Scientist: The target is a pyridoxamine 5'-phosphate oxidase family protein from Bacteroidota: MKYISTKPEITKEMLSGMQGVIPSTLSTASKDGIPNVTFISQMFYVDSRHVALSFQFMNKTWRNLQENPVATAIITSPDTFSMWKVKLRYLEIQTEGPIFEQMEMQLMAITSMMKIKIDFVIKAALICKVESVEVIYEGE

The starting antibody Fv is: VH: EVKLQESGGGLVQPGGSMKLSCVASGFTFSKYGMSWVRQSPEKGLEWVAEILPKSFNYATHYAESVKGKFIISRDDSKSRLYLQMNSLRAEDTGIYYCVLVIYSRNEFNYWGQGTSVTVSS VL: DIQLTQSPAFMAASPGEKVTITCSVSSSVERLSIHWYQQKSETSPKPWIYGTSKLASGVPVRFSGSGSGTSYSLTISSMEAEDAATYYCQQNTYFPSTFGGGTKLEIK

The predicted pose of the binder on its target:
């Protein structure tokens, strides 16, 4: 079974998989090729070629992106269970500004609605470019 | 039942401005993307602009033919979609439809009845 | 941008004839979904076929949609007078959404 490469753009169908209902994974690697995988709490839509990743816990992923700016995410639609593999290139970190502030407010709204004490605030918005998109599972 | 009602069309001189409005009901307006599609005899149906919901930062997209001239916006508290059209030219003449955009490939979009815009001297 | 080209731009068919309207995509784009709209004079376009092959509510079963890759079609198995209309294809998968130029179908 082969993956289906599409344009390196976020499609309208992919948007439902970016809201954190099904957590996305993020894979990174050091300059020596040592891999890391984590969950990301948000994949925020900036435009069809850019996303912002919310980062609440920092360590290996951040260090890897400093040495090697390429990351791979898996996005799953909660509606259809379609799955995409998205290659991203880290461009810059934002700890303030309109994208960061909107991501922060979105997290606060979710945690408030769920009555969760906010101990895990967003620390940064990681601005990434979409380099490739592959469909790895065609859902219903 | 989904209802979309456009208004604000009419006659305008070249170089002029006009603001279209669309009132929506029958669904939770704030959850969905909205778009404008226009129709003319010369070009048929032409997508004009789209605005995503708040959950996607109200991101906007424009047809190349209208970038820098038109501004799409929304007021979720009033369930209204807007299109500010500036620097109008004859080629902007047409019927403008308000469209509720469904982002699933397995569902259709809903259309209003349209409002007519004529750019003529 | 993904360009859609419909052919033919105009056709006429006798009652009972099979009709095929084609929507061609400017480049090979995987996982594209094509919608079809029917529009009669003085009315707004109506959803007709969505997701390439699914009929909208109330659409007669003589209509079908198919296609993949760069070629998609709307087919009427047996033309009826009420099917005379203009048909548009649309992709709404990628930004920006695009439409075909339309096919005007008349009854002979």
């Amino acid at each position: 079974m082969k993956y289906i490469s599409t344009k390196p753009e976020i499609t309208k169908e992919m948007l439902s998989g970016m809201q954190g209902v099904i957590p996305s994974t993020l894979s990174t690697a050091s300059k020596d090729g040592i891999p890391n995988v984590t969950f990301i709490s948000q994949m925020f839509y900036v435009d069809s070629r850019h996303v912002a990743l919310s980062f609440q816990f920092m360590n290996k992923t951040w260090r890897n992106l400093q040495e090697n700016p390429v990351a791979t995410a898996i996005i799953t639609s909660p509606d259809t269970f379609s799955m995409w593999k998205v290659k991203l290139r880290y461009l810059e970190i934002q700890t303030e500004g309109p994208i960061f502030e909107q991501m922060e407010m979105q997290l606060m709204a979710i945690t408030s609605m769920m009555k969760i004490k906010i101990d895990f605030v967003i620390k940064a918005a990681l601005i990434c470019k979409v380099e490739s998109v592959e469909v790895i599972y065609e859902g219903e | 039942e989904v209802k979309l009602q456009e208004s604000g069309g009419g006659l305008v001189q070249p170089g002029g401005s006009m603001k279209l409005s669309c009132v929506a009901s029958g669904f939770t307006f704030s959850k969905y993307g909205m778009s404008w599609v226009r129709q003319s005899p010369e070009k048929g149906l032409e997508w004009v602009a789209e605005i995503l919901p708040k959950s996607f930062n109200y991101a906007t997209h424009y047809a190349e033919s209208v970038k820098g001239k038109f501004i799409i916006s929304r007021d979720d508290s009033k369930s209204r979609l807007y299109l500010q059209m500036n620097s109008l030219r004859a080629e902007d003449t047409g019927i403008y439809y308000c469209v509720l955009v469904i982002y699933s490939r397995n569902e259709f979009n809903y259309w209003g009845q349209g409002t007519s815009v004529t750019v003529s001297s | 941008d993904i360009q859609l080209t419909q052919s033919p731009a105009f056709m006429a068919a006798s009652p009972g004839e099979k009709v095929t309207i084609t929507c061609s995509v400017s480049s090979s784009v995987e996982r594209l979904s094509i919608h079809w709209y029917q529009q009669k004079s003085e009315t707004s376009p109506k959803p007709w076929i969505y997701g390439t092959s699914k009929l909208a509510s109330g659409v007669p079963v003589r209509f079908s949609g198919s296609g993949s890759g760069t070629s998609y079609s709307l087919t009427i198995s047996s033309m009826e007078a009420e099917d005379a209309a203009t048909y548009y294809c649309q992709q709404n998968t990628y930004f920006p959404s695009t439409f075909g130029g339309g096919t005007k179908l008349e009854i002979k």

Where do they meet?

Colleague: The heavy chain (HC) meets target L15, Q19 and Y45, the light chain (LC) meets the N-terminal loop and the region around E138, and both surround helical K12. Numbering runs sequentially along each chain. Every structure and every gain, loss or tie here is a computational estimate, not a measurement.

Scientist: The first candidate has HC V to T at position 101, HC N to G at 106 and LC F to I at 95. Does it improve on the start?

Colleague: No, predicted binding declines sharply, and no reliable complex emerges. Originally, in CDR-H3, V101 grazes target K12 and N106 hydrogen-bonds to the target E140 backbone, while F95 in CDR-L3 rests against K12. Smaller side chains may give up that support, but no single mutation can be blamed.

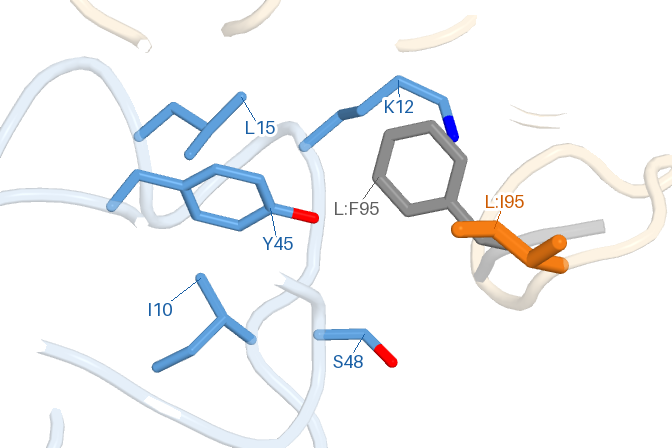
LC F to I at position 95 near target K12, L15 and Y45, with the old side chain gray, the new one orange and target residues blue. Throughout, dashed lines are the polar contacts of just the one model drawn; the discussion ignores those that don't recur across predictions.

Scientist: Claim: HC V to I at position 101, alone, binds about as well as the start. True or false?

Colleague: False; it is predicted to bind far worse, with no dependable placement. Valine's faint contact with target K12 hardly explains that. Perhaps the base of CDR-H3 has no room for another carbon.

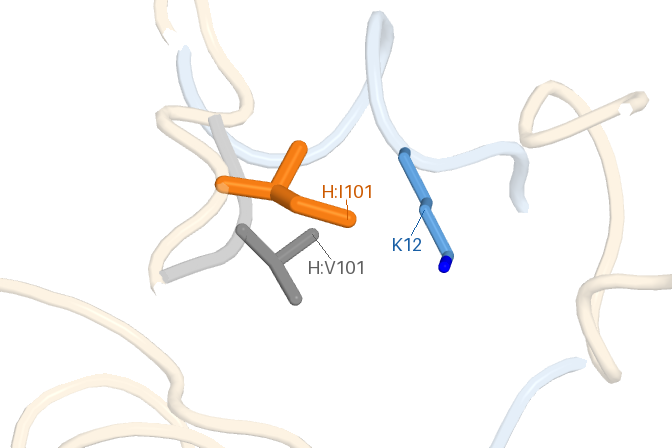
HC V to I at position 101, beside target K12.

Scientist: Predict the outcome of HC S to N at position 55 with LC R to K at 31.

Colleague: Complex formation is predicted to be favoured, making this the running best. In CDR-H2, serine's hydrogen bond to target Q19 fades to a glancing contact. In CDR-L1, lysine keeps the salt bridge to target E138 and meets I4 and T6, but gives up E13, S82 and V135. Elsewhere, HC L52 reaches target L15 and HC R105 hydrogen-bonds to the G139 backbone. Those additions may help, though neither mutation can be credited separately.

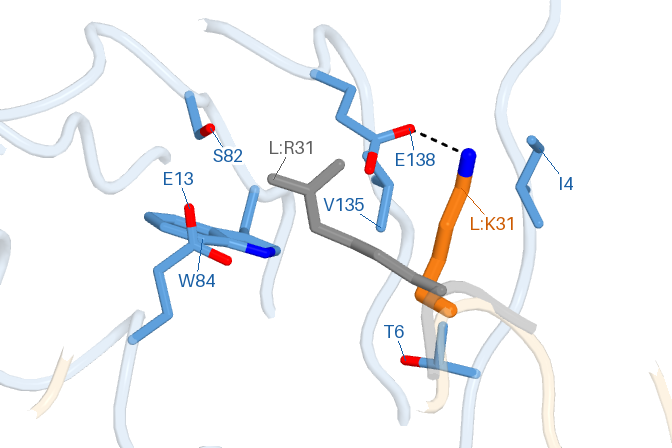
LC R to K at position 31, among target I4, T6, E13 and E138.

Scientist: Is complex formation favoured or disfavoured by LC E to Y at position 30?

Colleague: Disfavoured, in the prediction. This CDR-L1 glutamate lies against target I4, whereas tyrosine contacts T11, E13, W84 and V135 and hydrogen-bonds to W84. But LC V29 loses target K7, LC K31 loses I4, and HC R105 trades G139 for T80. The ring seems to gain its contacts by displacing its neighbours.

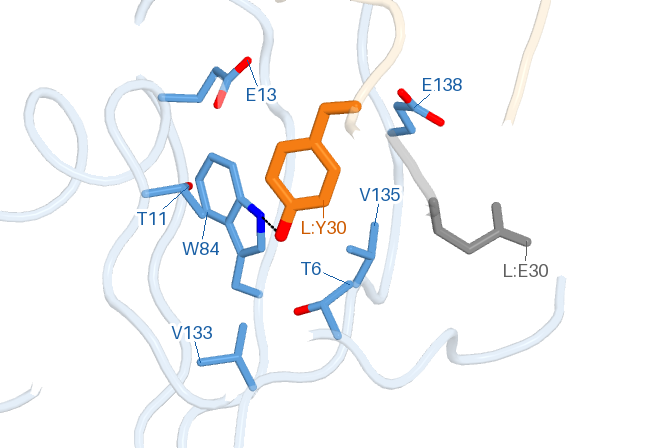
LC E to Y at position 30 near target T11, E13, W84 and V135, with the old binder laid onto the new pose.

Scientist: Compared with the running best, does HC E to F at position 50 improve binding?

Colleague: No, predicted binding falls steeply, leaving no credible arrangement. E50, in CDR-H2, forms a salt bridge with target K12. Phenylalanine probably crowds the lysine while leaving its charge unpaired.

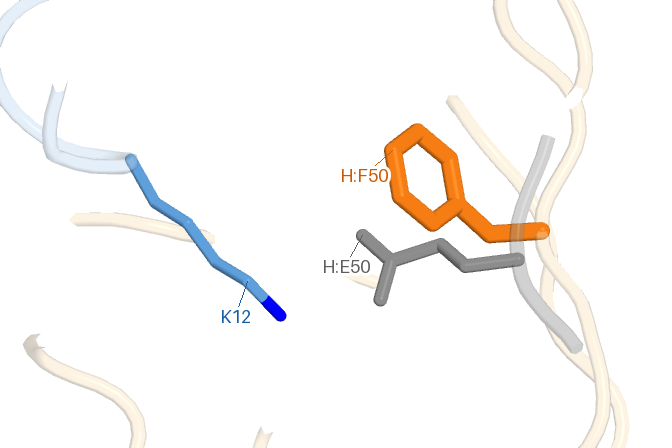
HC E to F at position 50 near target K12, with the variant laid onto the earlier design's pose.

Scientist: Claim: LC Y to N at position 94 leaves binding about equal. True or false?

Colleague: False; the model puts it far lower and cannot place it with confidence. This CDR-L3 tyrosine lies along target K7, E9 and T11. Asparagine likely offers too little surface to cover that stretch.

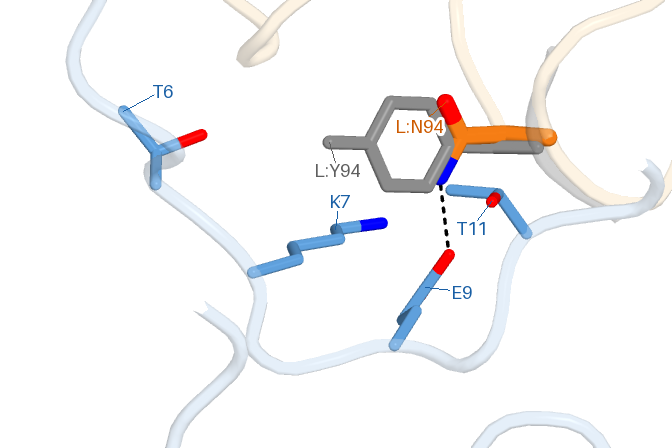
LC Y to N at position 94, by target K7, E9 and T11.

Scientist: Then predict the outcome of LC Y to W at position 94.

Colleague: Formation is predicted to be strongly disfavoured, again without a trustworthy complex. Tryptophan is aromatic but bulkier, and lacks the hydroxyl. With asparagine's result, this suggests the target loop suits tyrosine's particular shape.

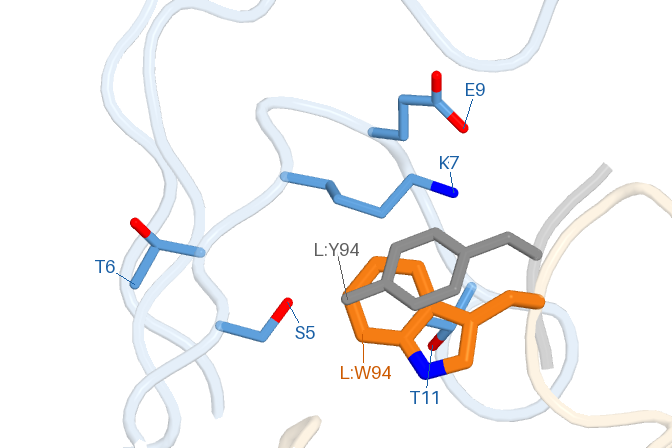
LC Y to W at position 94, by target S5, K7, E9 and T11.

Scientist: Is formation favoured or disfavoured by HC E to Y at position 50, LC N to D at 92 and LC F to H at 95 together?

Colleague: Heavily disfavoured, by prediction, and the docking is uncertain. All three original residues engage target K12: E50 by charge, N92 in CDR-L3 by a hydrogen bond, and F95 by nonpolar contact that now extends to L15. Aspartate might offer a replacement charge, but evidently does not rescue this combination. The individual effects cannot be separated.

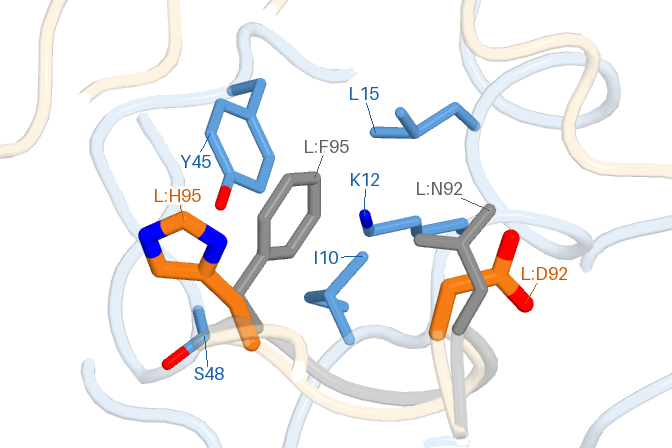
LC F to H at position 95 and N to D at 92 near target K12, L15 and Y45, with the variant laid onto the earlier design's pose.

Scientist: Does LC K to L at position 31 improve on the running best?

Colleague: No, computed binding declines greatly. Leucine still touches target I4 and E138, and exchanges T6 for V135, but cannot form the salt bridge. A greasy side chain is probably a poor neighbour for that glutamate.

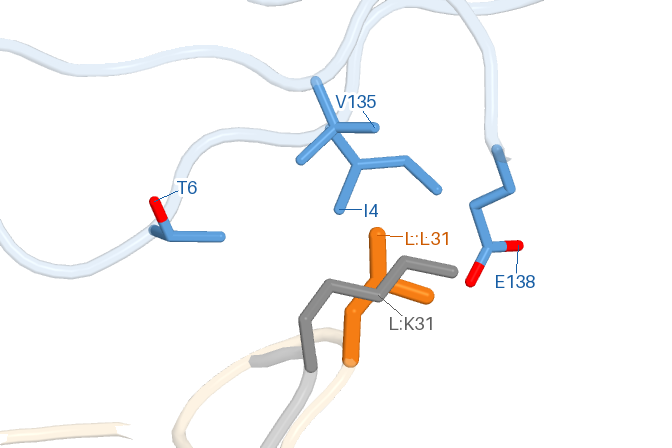
LC K to L at position 31, near target I4, V135 and E138.

Scientist: Claim: HC E to D at position 50 binds about as well as the running best. True or false?

Colleague: False; expected binding is far worse. Aspartate keeps the charge but only brushes target K12, and the salt bridge goes. LC E30 gains target Y3 and LC Y94 bonds to S5, while LC K31 loses I4. Reach appears to matter as well as charge.

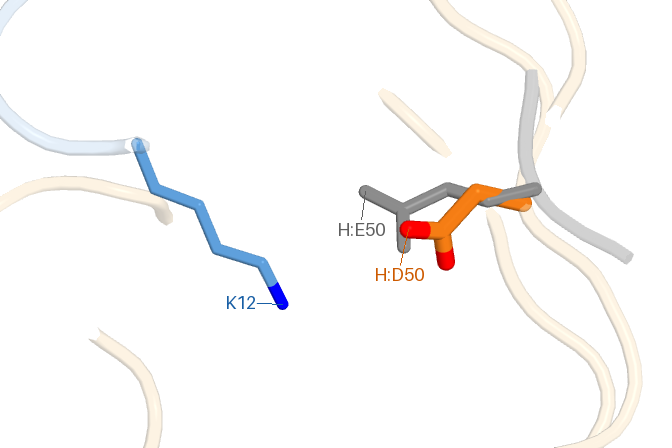
HC E to D at position 50, beside target K12.

Scientist: Predict the outcome of LC K to V at position 31.

Colleague: Formation is predicted to be disfavoured, though less severely than with leucine. Short, nonpolar valine holds none of lysine's contacts with target I4, T6 and E138, although LC L32 picks up V135. The contacts do not explain why leucine fares worse.

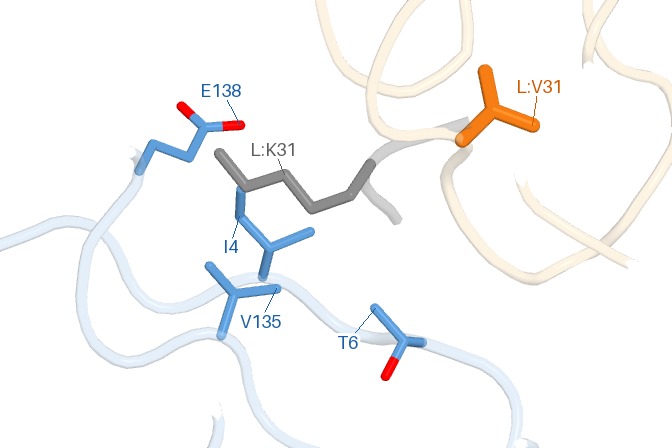
LC K to V at position 31, near target I4, T6, V135 and E138.

Scientist: Is formation favoured or disfavoured by HC K to Q at position 54, LC V to T at 29 and LC K to R at 31?

Colleague: Favoured, the model says, so this becomes the running best. In CDR-H2, glutamine skims target Q102 as well as Q106, which lysine also grazed. In CDR-L1, threonine loses valine's contact with target K7, and the restored arginine keeps the E138 salt bridge but drops I4 and T6. These contacts explain neither the gain nor which mutation supplies it.

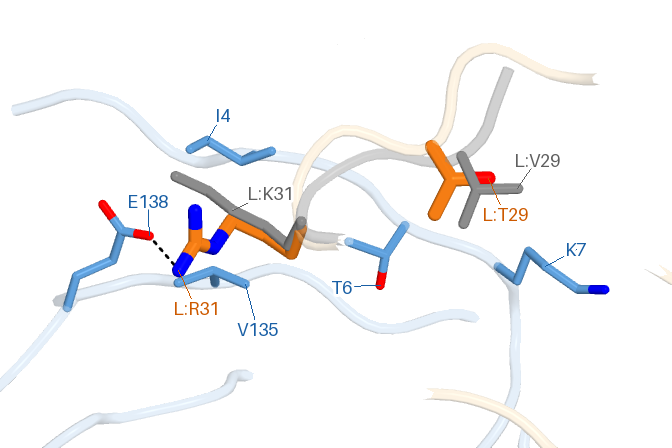
LC K to R at position 31 and V to T at 29, near target T6, K7 and E138.

Scientist: Does LC P to D at position 96 improve on that?

Colleague: Yes, predicted binding improves, and the mutation is carried forward. Neither residue at this CDR-L3 position touches the target consistently. However, LC E30 gains a hydrogen bond to target S5, and LC R31 adds contact with Y3 and a salt bridge to E13. Replacing rigid proline may let the loops settle differently.

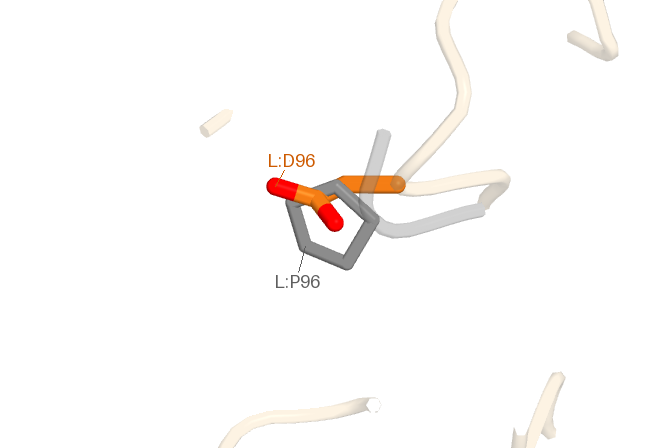
LC P to D at position 96, with no target residue close enough to be drawn.

Scientist: Claim: a candidate with HC Q to H at position 54, F to Y at 56 and Y to N at 103 binds about as well as the running best. True or false?

Colleague: True, they are predicted to be about equal, so the running best stays. In CDR-H2, H54 forms a backbone hydrogen bond with target Q106. Y56 keeps phenylalanine's contacts with target L15, Q19 and Y45 and adds hydrogen bonds to the L15 and S16 backbone. In CDR-H3, N103 retains target K12 but loses L15, while LC E30 loses its bonds to S5 and T6. Gains and losses plausibly cancel.

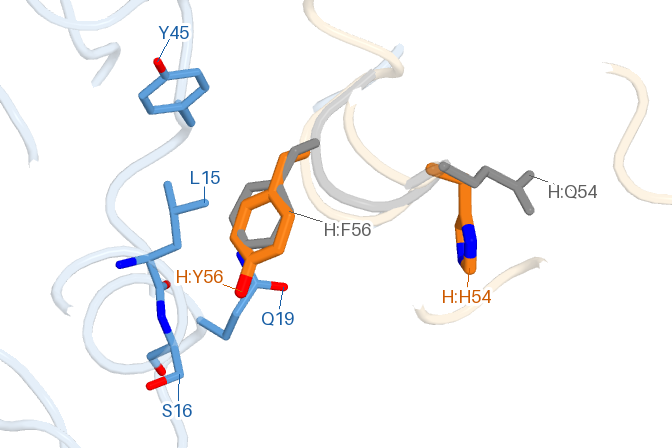
HC F to Y at position 56 and Q to H at 54, near target L15, S16, Q19 and Y45.

Scientist: Predict the outcome of LC R to H at position 31.

Colleague: Formation is predicted to be essentially unaffected, and arginine stays. Histidine keeps target V135 and E138 but loses Y3 and the salt bridges. HC R105 moves against E138, perhaps compensating, while light-chain hydrogen bonds to target S5 and T6 give way to one from Y94 to the K7 backbone. In this background, polarity may suffice without a salt bridge.

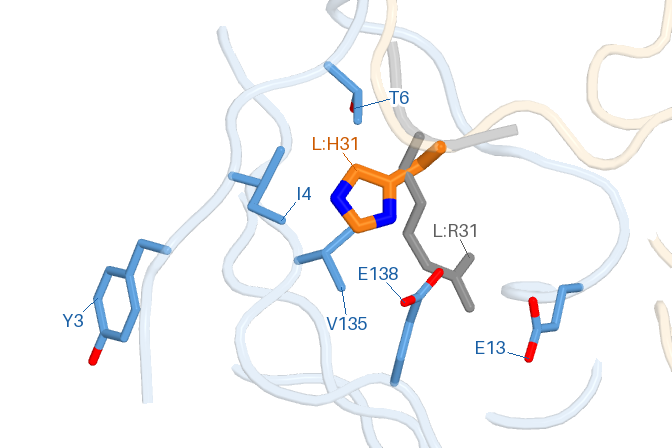
LC R to H at position 31, near target Y3, E13, V135 and E138.

Scientist: Which design is best overall?

Colleague: The one with HC K to Q at 54 and S to N at 55, plus LC V to T at 29 and P to D at 96. It is predicted to bind far better than the start, with moderate confidence in its interface: VH: EVKLQESGGGLVQPGGSMKLSCVASGFTFSKYGMSWVRQSPEKGLEWVAEILPQNFNYATHYAESVKGKFIISRDDSKSRLYLQMNSLRAEDTGIYYCVLVIYSRNEFNYWGQGTSVTVSS VL: DIQLTQSPAFMAASPGEKVTITCSVSSSTERLSIHWYQQKSETSPKPWIYGTSKLASGVPVRFSGSGSGTSYSLTISSMEAEDAATYYCQQNTYFDSTFGGGTKLEIK

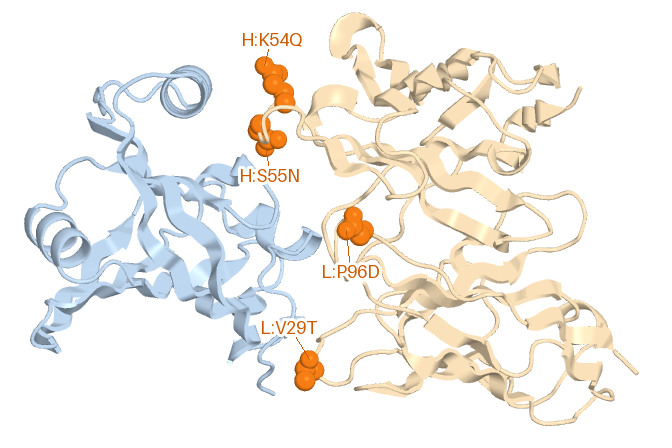
The final complex, with the target pale blue, the binder pale orange and side chains that differ from the start as orange spheres.

Scientist: So what does this target want from a binder?

Colleague: The predictions favour surrounding target K12 with a full-length glutamate at HC 50, alongside LC N92, T93 and F95. In the final model, HC L52, F56 and Y103 give nonpolar cover around target L15 and Y45, while HC N55 and N57 hydrogen-bond to nearby glutamines, though these roles are not tested singly. The target's N-terminal loop suits tyrosine at LC 94 and hydrogen-bonding partners at LC 29 and 30. Its acidic E13 and E138 suit a basic or polar residue at LC 31, and just off the interface, aspartate is preferred to proline at LC 96.

The predictions argue against shortening HC E50 or making it aromatic, enlarging HC V101, replacing LC Y94 with asparagine or tryptophan, and putting tyrosine at LC 30 or an aliphatic side chain at LC 31.